The target was a DUF5655 domain-containing protein from the Terrabacteria group.

Target sequence: MTWTCPHCARRFGRRNQSHECAPALTVEEYFSTGPAFERPIFEVVREHLESLGPVVVEPVQVGVFFKRSRMFAELRPRTRWVVLSFVVPGVVSSDRVTRRMAVSSNRTYHLTRLRSPSDVDEEVRSWLTEAYLSSPV

Starting nanobody (VHH) binder, numbered sequentially: QWQLVESGGGLVQAGGSLRLSCTASGFAVSKARMGWYRQTAGNEREWVAFIFALGRTAYADSVKGRFTISRDNAKNTVYLQMNSLKPEDTAVYYCATRQRFGGLSVSWGQGTPVTVSS

Folding the sequences together gives this model.
Amino acid sequence: MTWTCPHCARRFGRRNQSHECAPALTVEEYFSTGPAFERPIFEVVREHLESLGPVVVEPVQVGVFFKRSRMFAELRPRTRWVVLSFVVPGVVSSDRVTRRMAVSSNRTYHLTRLRSPSDVDEEVRSWLTEAYLSSPV
Amino acid sequence: QWQLVESGGGLVQAGGSLRLSCTASGFAVSKARMGWYRQTAGNEREWVAFIFALGRTAYADSVKGRFTISRDNAKNTVYLQMNSLKPEDTAVYYCATRQRFGGLSVSWGQGTPVTVSS
Repeated sequence: MTWTCPHCARRFGRRNQSHECAPALTVEEYFSTGPAFERPIFEVVREHLESLGPVVVEPVQVGVFFKRSRMFAELRPRTRWVVLSFVVPGVVSSDRVTRRMAVSSNRTYHLTRLRSPSDVDEEVRSWLTEAYLSSPV
Repeated sequence: QWQLVESGGGLVQAGGSLRLSCTASGFAVSKARMGWYRQTAGNEREWVAFIFALGRTAYADSVKGRFTISRDNAKNTVYLQMNSLKPEDTAVYYCATRQRFGGLSVSWGQGTPVTVSS
């Protein structure tokens, strides 16, 4: 089930979900601020995910969400890298994963750092593919 | 380090006008996402108007056509021109900037009260 905020028109997983309510951003508005290195990384991730099928790209104040019925991946810039978060059913054991947070028996969040577009390699693409395919429509 | 200072609130009769000002220090309003929010008793703050770094403006439905957000980059100031005021516009108005770094935050000024009498 999804809920659309009547004030900001953003979609959420629960009715009346708490959020920082603000008018929606376009991708261009999001990238008009923030670090210059972020956009090339975003473009490679987006291109891969869009090649798999429909995906909602939702820029928010602090990053960009990738969603089907719910968020399955997020890019969030830091000072010197972009943090990619992704959700898959299993545990990814790669040493590139900096943090793991199990949220249910079949959903684990993983964080990894992307410093350049070339860090979105076959391994990262395979994680994004699994996150996309395992996420509910 | 950075500050937002609101001014221009007050008491006005329905149908009247007010212009709110928000002067920023510590950052350039031209490079920020700037907005006005308002809060009535017993309710959460709600956004009213936004101006984005690239210049696009957005308005809540309840104020479209009556309120105009603008900025003066030389004075580092954002304005909210409020025309055709209604009693339901009575609220404390807050200037805000939405930051991308240093954690998730909306940074607020102290607020400026607006009362619209009938």

All structures and outcomes described here were predicted computationally, and none was measured.

## Mutant 1: R33F

In the binder's CDR1, Arg33 lay against target Leu25 and hydrogen-bonded to Thr33 and the Gln61 backbone. R33F was predicted to be neutral and was not kept. The ring contacted target Leu25, Glu29 and Thr33, so added packing may have offset the lost hydrogen bonds.

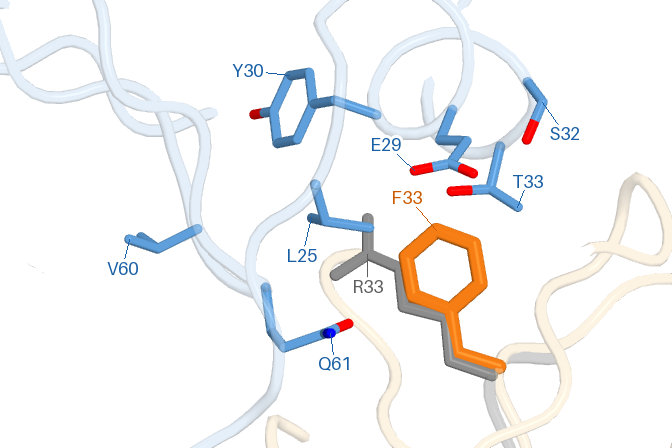
R33F near Leu25, Glu29 and Thr33, with the old side chain gray, the new one orange and target residues blue. Throughout, dashed lines are the polar contacts of just the one model drawn; some don't hold up in repeat predictions, and the text doesn't count them.

## Mutant 2: R100L/S105F

In CDR3, Arg100 hydrogen-bonded to target Tyr30 and Thr33, touched Gln61 and formed a salt bridge with Glu38; binder Ser105 had no stable contact. Predicted affinity decreased with R100L/S105F. The complex could not be modelled reliably, perhaps because the arginine's polar network was lost.

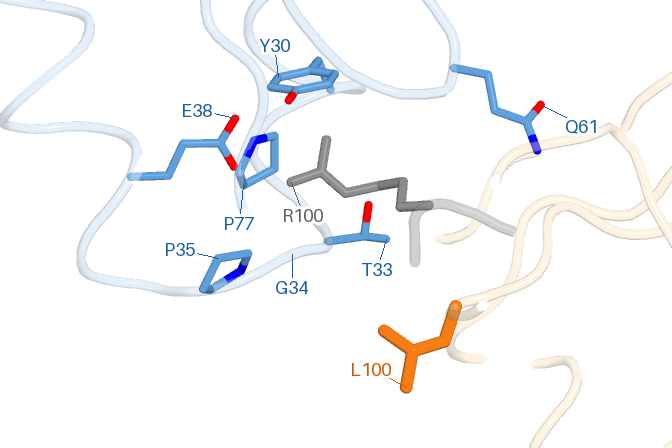
R100L, overlaid on the earlier pose, near target Tyr30, Thr33 and Glu38.

## Mutant 3: R56A/R98N/F101W

Binder Arg56 and Arg98 formed salt bridges with target Glu29 and Glu20, respectively, while binder Phe101 covered target Gly34 and Pro35. Replacing all three was predicted to be deleterious. The binding mode was uncertain, and no single mutation could be blamed.

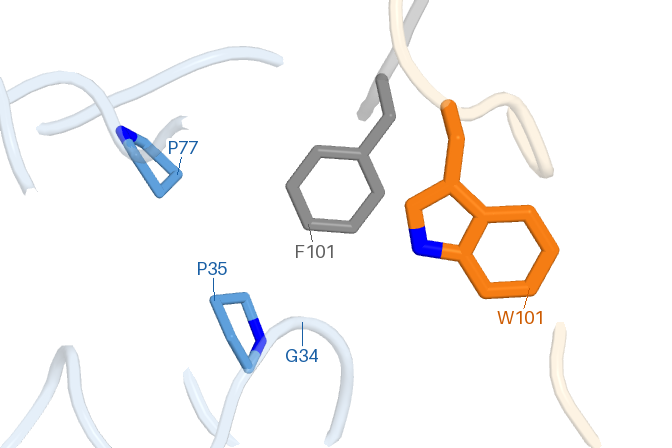
F101W, overlaid on the earlier pose, near target Gly34, Pro35 and Pro77.

## Mutant 4: A53Y/R100L/F101N

This mutant altered binder Arg100 and Phe101 together with Ala53, a CDR2 residue that grazed target Ser32 and Thr33. Predicted affinity fell below that of the start. No dependable pose emerged, possibly because adjacent CDR3 contacts were removed together.

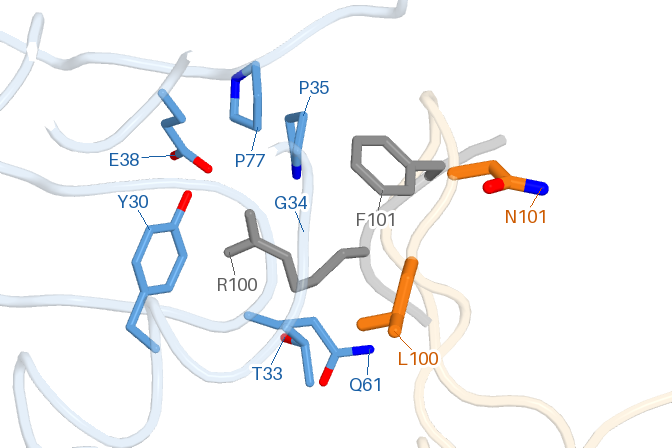
R100L/F101N, overlaid on the earlier pose, near target Tyr30, Pro35 and Glu38.

## Mutant 5: A58M

Ala58 of CDR2 rested on target Pro23. Lengthening it to methionine decreased predicted affinity. The binder could not be placed with confidence; there may be little room beside the proline ring.

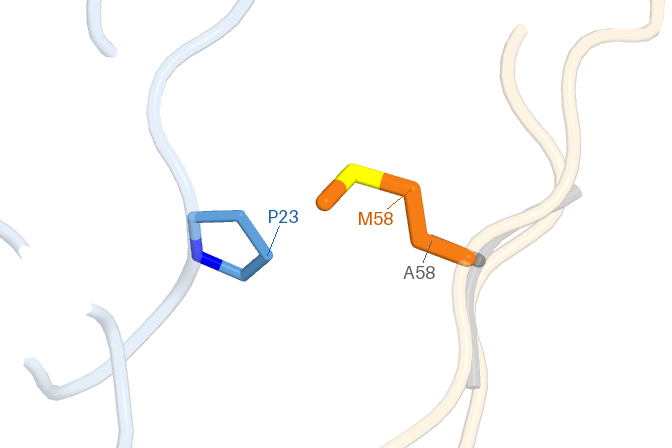
A58M beside target Pro23.

## Mutant 6: R100L

R100L alone removed the binder side chain that linked target Tyr30, Thr33 and Glu38. It was predicted to be deleterious. The pose was unresolved, but leucine can supply neither side-chain hydrogen bonds nor a salt bridge, a loss that could also account for mutants 2 and 4.

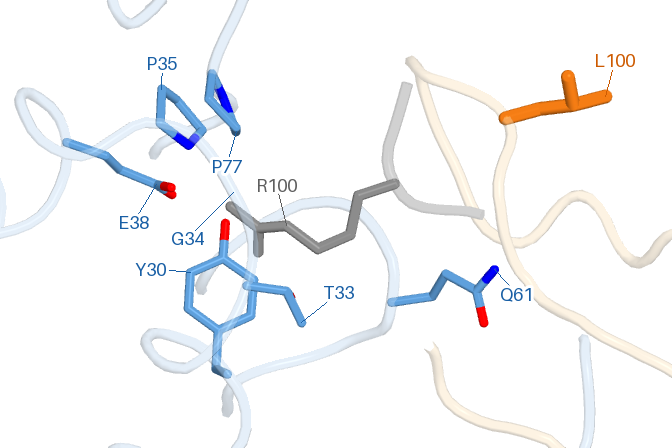
R100L, overlaid on the earlier pose, among target Tyr30, Thr33, Glu38 and Gln61.

## Mutant 7: R33Q

Glutamine replaced binder Arg33, which had contacted target Leu25, Thr33 and Gln61. Predicted affinity increased, making this the best design so far. Gln33 packed against target Thr33 and hydrogen-bonded to the Glu29 backbone. A compact amide may suit this spot better than a long cation or a ring unable to form that bond.

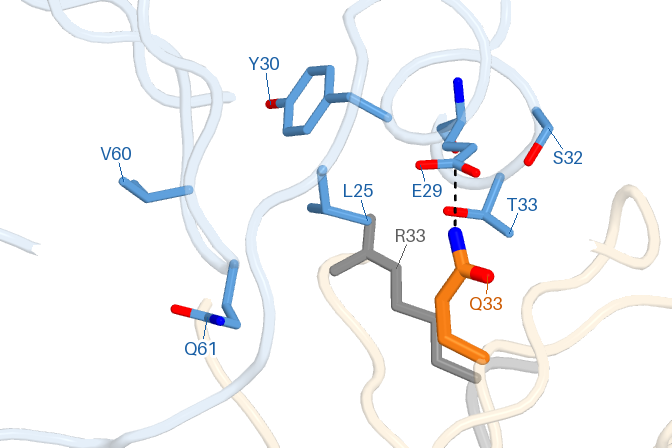
R33Q near target Leu25, Glu29, Thr33 and Gln61.

## Mutant 8: F52V

In the R33Q design, Phe52 of CDR2 lay across target Pro23, Leu25 and Glu29. Valine at this position was predicted to be deleterious. Its contacts could not be assigned, but it was probably too short to span this largely nonpolar patch.

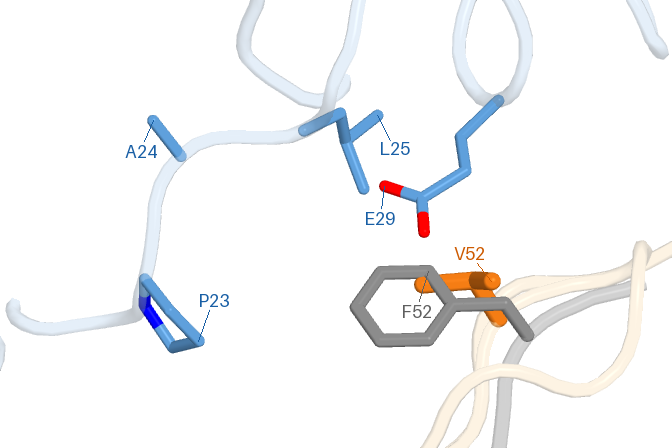
F52V facing target Pro23, Leu25 and Glu29.

## Mutant 9: F52Y/G103Q/V106L

Binder Phe52, over the same patch, was mutated along with Gly103, which skimmed target Pro77 and Arg78, and Val106, which brushed target Glu20. A large decrease in predicted affinity followed, with no reliable model of the complex. Burying the tyrosine hydroxyl or losing a flexible glycine could be responsible, but the mutations were not separated.

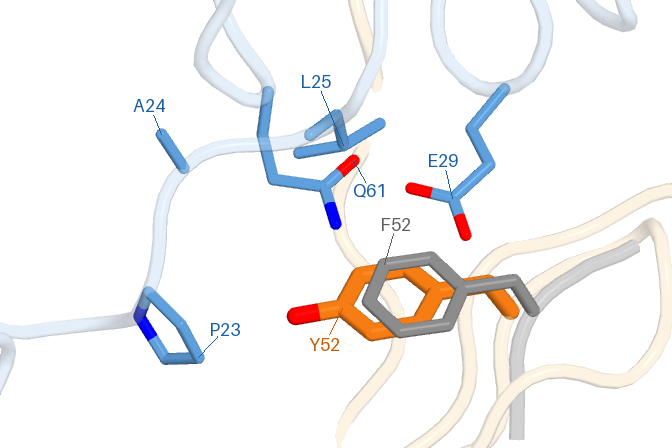
F52Y near target Pro23, Leu25, Glu29 and Gln61.

## Mutant 10: Q33L/L104F

Binder Gln33 engaged the target's Glu29 backbone and Thr33, and Leu104 of CDR3 touched target Val62. Q33L/L104F was predicted to be deleterious. Leu33 only grazed target Leu25 and Thr33, whereas Phe104 reached target Glu20, Gln61 and Val62. The lost hydrogen bond may have outweighed the extra packing.

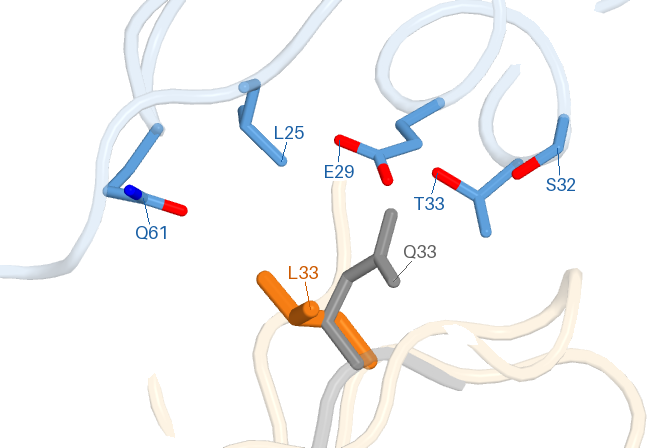
Q33L near target Leu25, Glu29 and Thr33.

## Mutant 11: F50H

Phe50 of CDR2 sat against target Ala22 and Pro23. With histidine there, predicted affinity decreased sharply. The pose was uncertain, but a smaller, polar ring would plausibly match these nonpolar residues poorly.

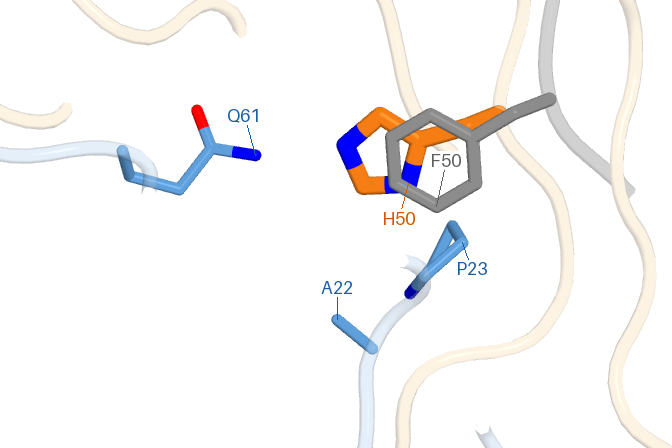
F50H beside target Ala22, Pro23 and Gln61.

## Mutant 12: R56H

Arg56 of CDR2 paired with target Glu29 and hydrogen-bonded to the Ala24 backbone. R56H lowered predicted affinity. Histidine still touched Glu29 but made neither polar interaction, probably because it is shorter and mostly uncharged. Binder Gln33 also switched its hydrogen bond from target Glu29 to Gln61.

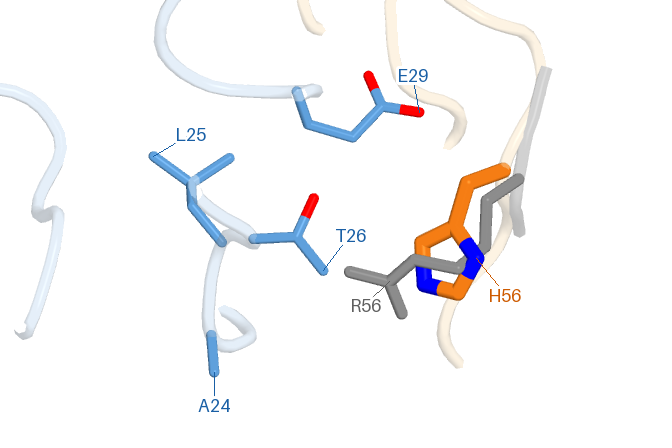
R56H near target Ala24 and Glu29.

## Mutant 13: L54H/R56T/G102R

Binder Leu54 contacted Glu28, Glu29 and Ser32 on a target helix, binder Arg56 held target Ala24 and Glu29, and Gly102 of CDR3 lightly touched target Thr79. Mutating all three was predicted to be strongly deleterious. No trustworthy pose was obtained; loss of the Arg56 salt bridge probably contributed.

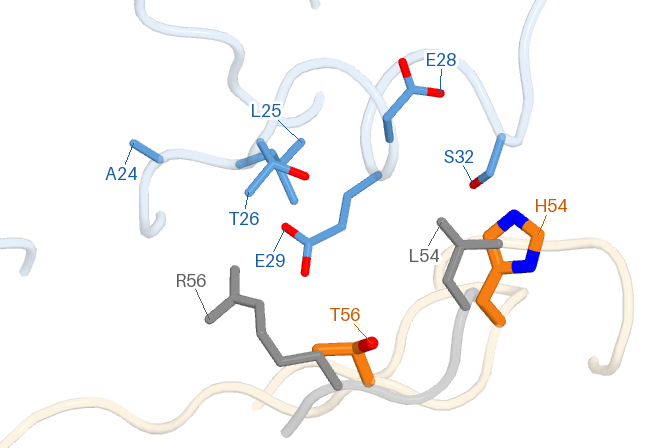
L54H/R56T near target Ala24, Glu28, Glu29 and Ser32.

## Mutant 14: R56W/V106T

This pair replaced binder Arg56, the partner of target Glu29, and binder Val106, in marginal contact with target Glu20. Predicted affinity dropped steeply. The new contacts were undetermined, although the result fitted a preference for arginine at position 56, since every mutant lacking it fared worse.

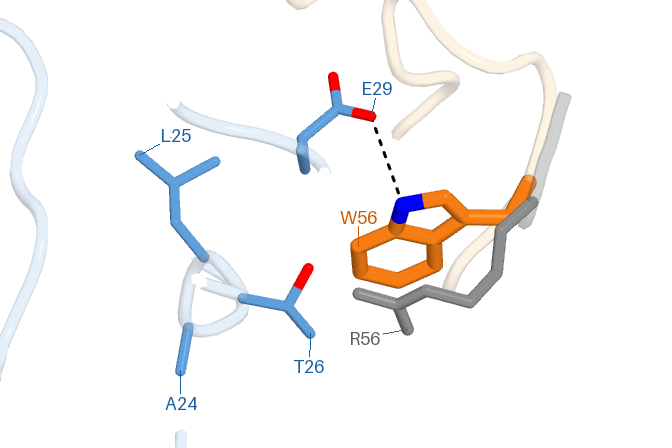
R56W near target Ala24, Thr26 and Glu29.

## Mutant 15: L54K

Lysine replaced Leu54 of CDR2, which had leaned on target Glu28, Glu29 and Ser32. Predicted affinity was essentially unchanged, and R33Q remained the best design so far. Despite the nearby glutamates, Lys54 found no lasting partner. Contacts shifted elsewhere, with binder Arg98 gaining a hydrogen bond to target Tyr30 and binder Tyr37 losing its bond to target Cys21, so gains and losses may have balanced.

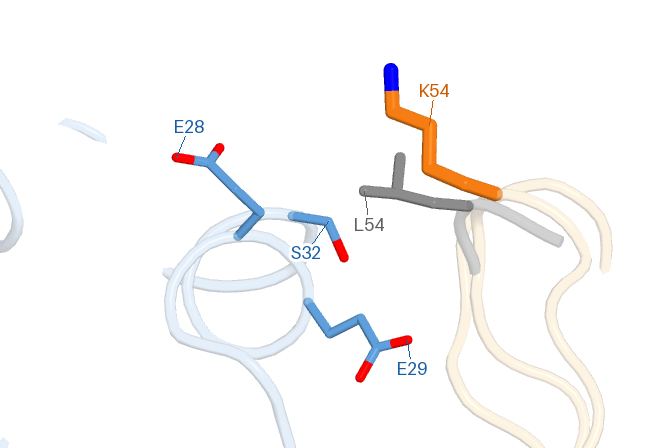
L54K near target Glu28, Glu29 and Ser32.

## Mutant 16: A53K/R98F

Binder Ala53 scarcely reached target Ser32 and Thr33, while Arg98 of CDR3 touched target Gln61 and formed a salt bridge with Glu20. A53K/R98F was predicted to be beneficial and was carried forward with R33Q. Lys53 packed against target Ser32 and Thr33 and hydrogen-bonded to the Ser32 backbone, and Phe98 retained contact with target Gln61. The salt bridge thus appeared dispensable, but either mutation could have produced the gain.

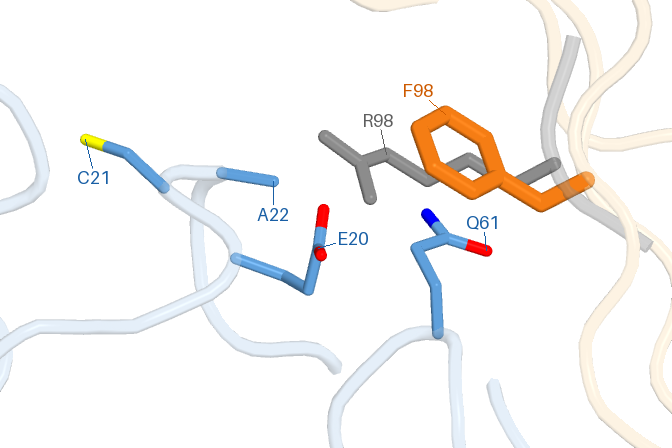
R98F near target Glu20, Ala22 and Gln61.

## Mutant 17: K53A/G102R/L104F

Binder Lys53, in contact with target Ser32 and Thr33, reverted to alanine. The other mutations replaced Gly102, at the edge of target Pro77, Arg78 and Thr79, and Leu104, which now lay on target Gln61 and Val62. Predicted affinity increased, and this became the best design so far. Ala53 and Arg102 made only glancing contacts, whereas Phe104 extended its packing to target Glu20. The larger ring was a plausible contributor, although L104F was never tested alone and had accompanied a decrease when paired with Q33L.

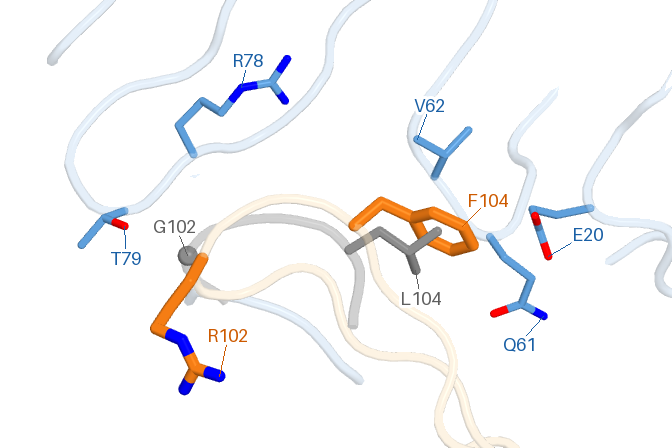
G102R/L104F near target Glu20, Gln61, Val62 and Thr79.

## Mutant 18: F50R

Arginine replaced binder Phe50, which covered target Ala22 and Pro23. The mutation was predicted to be strongly deleterious. Arg50 formed a salt bridge with target Glu20 but gave up the nonpolar packing, and binder Gln33 and Tyr37 lost their hydrogen bonds to the target backbone. Together with F50H, this suggested that the site needs a hydrophobic partner.

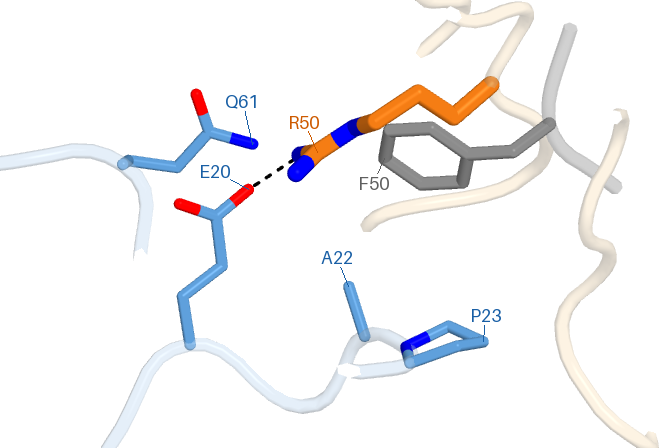
F50R near target Glu20, Ala22 and Pro23.

## Final design and target preferences

The best design overall was mutant 17, which carried R33Q/R98F/G102R/L104F relative to the start. Its predicted affinity was far higher than that of the starting design, and its interface was modelled with confidence.

Final sequence: QWQLVESGGGLVQAGGSLRLSCTASGFAVSKAQMGWYRQTAGNEREWVAFIFALGRTAYADSVKGRFTISRDNAKNTVYLQMNSLKPEDTAVYYCATFQRFRGFSVSWGQGTPVTVSS

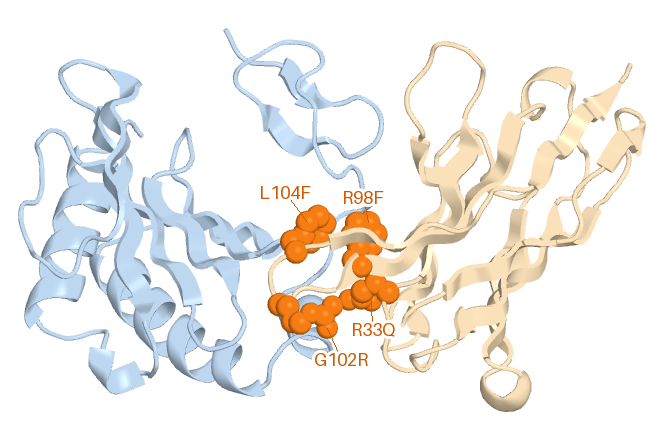
The final complex, with the target pale blue, the binder pale orange and side chains that differ from the start shown as orange spheres.

The predictions favored nonpolar cover for target Ala22, Pro23 and Leu25, provided by binder Phe50, Phe52 and a small Ala58. Framework Trp47 and Tyr37 also contacted this target loop but were never varied. Arginine was preferred at binder position 56, facing target Glu29, and at position 100, facing target Tyr30, Thr33 and Glu38. Glutamine, a neutral hydrogen-bond donor, did best at position 33. Phenylalanines at binder positions 98, 101 and 104 packed around target Gln61, Pro35 and Val62, respectively, although their support came only from combined mutations. Position 54 tolerated lysine.

The predictions disfavored polar residues at position 50, a smaller side chain at 52, added bulk at 58 and removal of Arg56 or Arg100. Pairing with a target glutamate was not enough in itself: the salt bridge from position 50 to target Glu20 did not make up for the contacts it cost.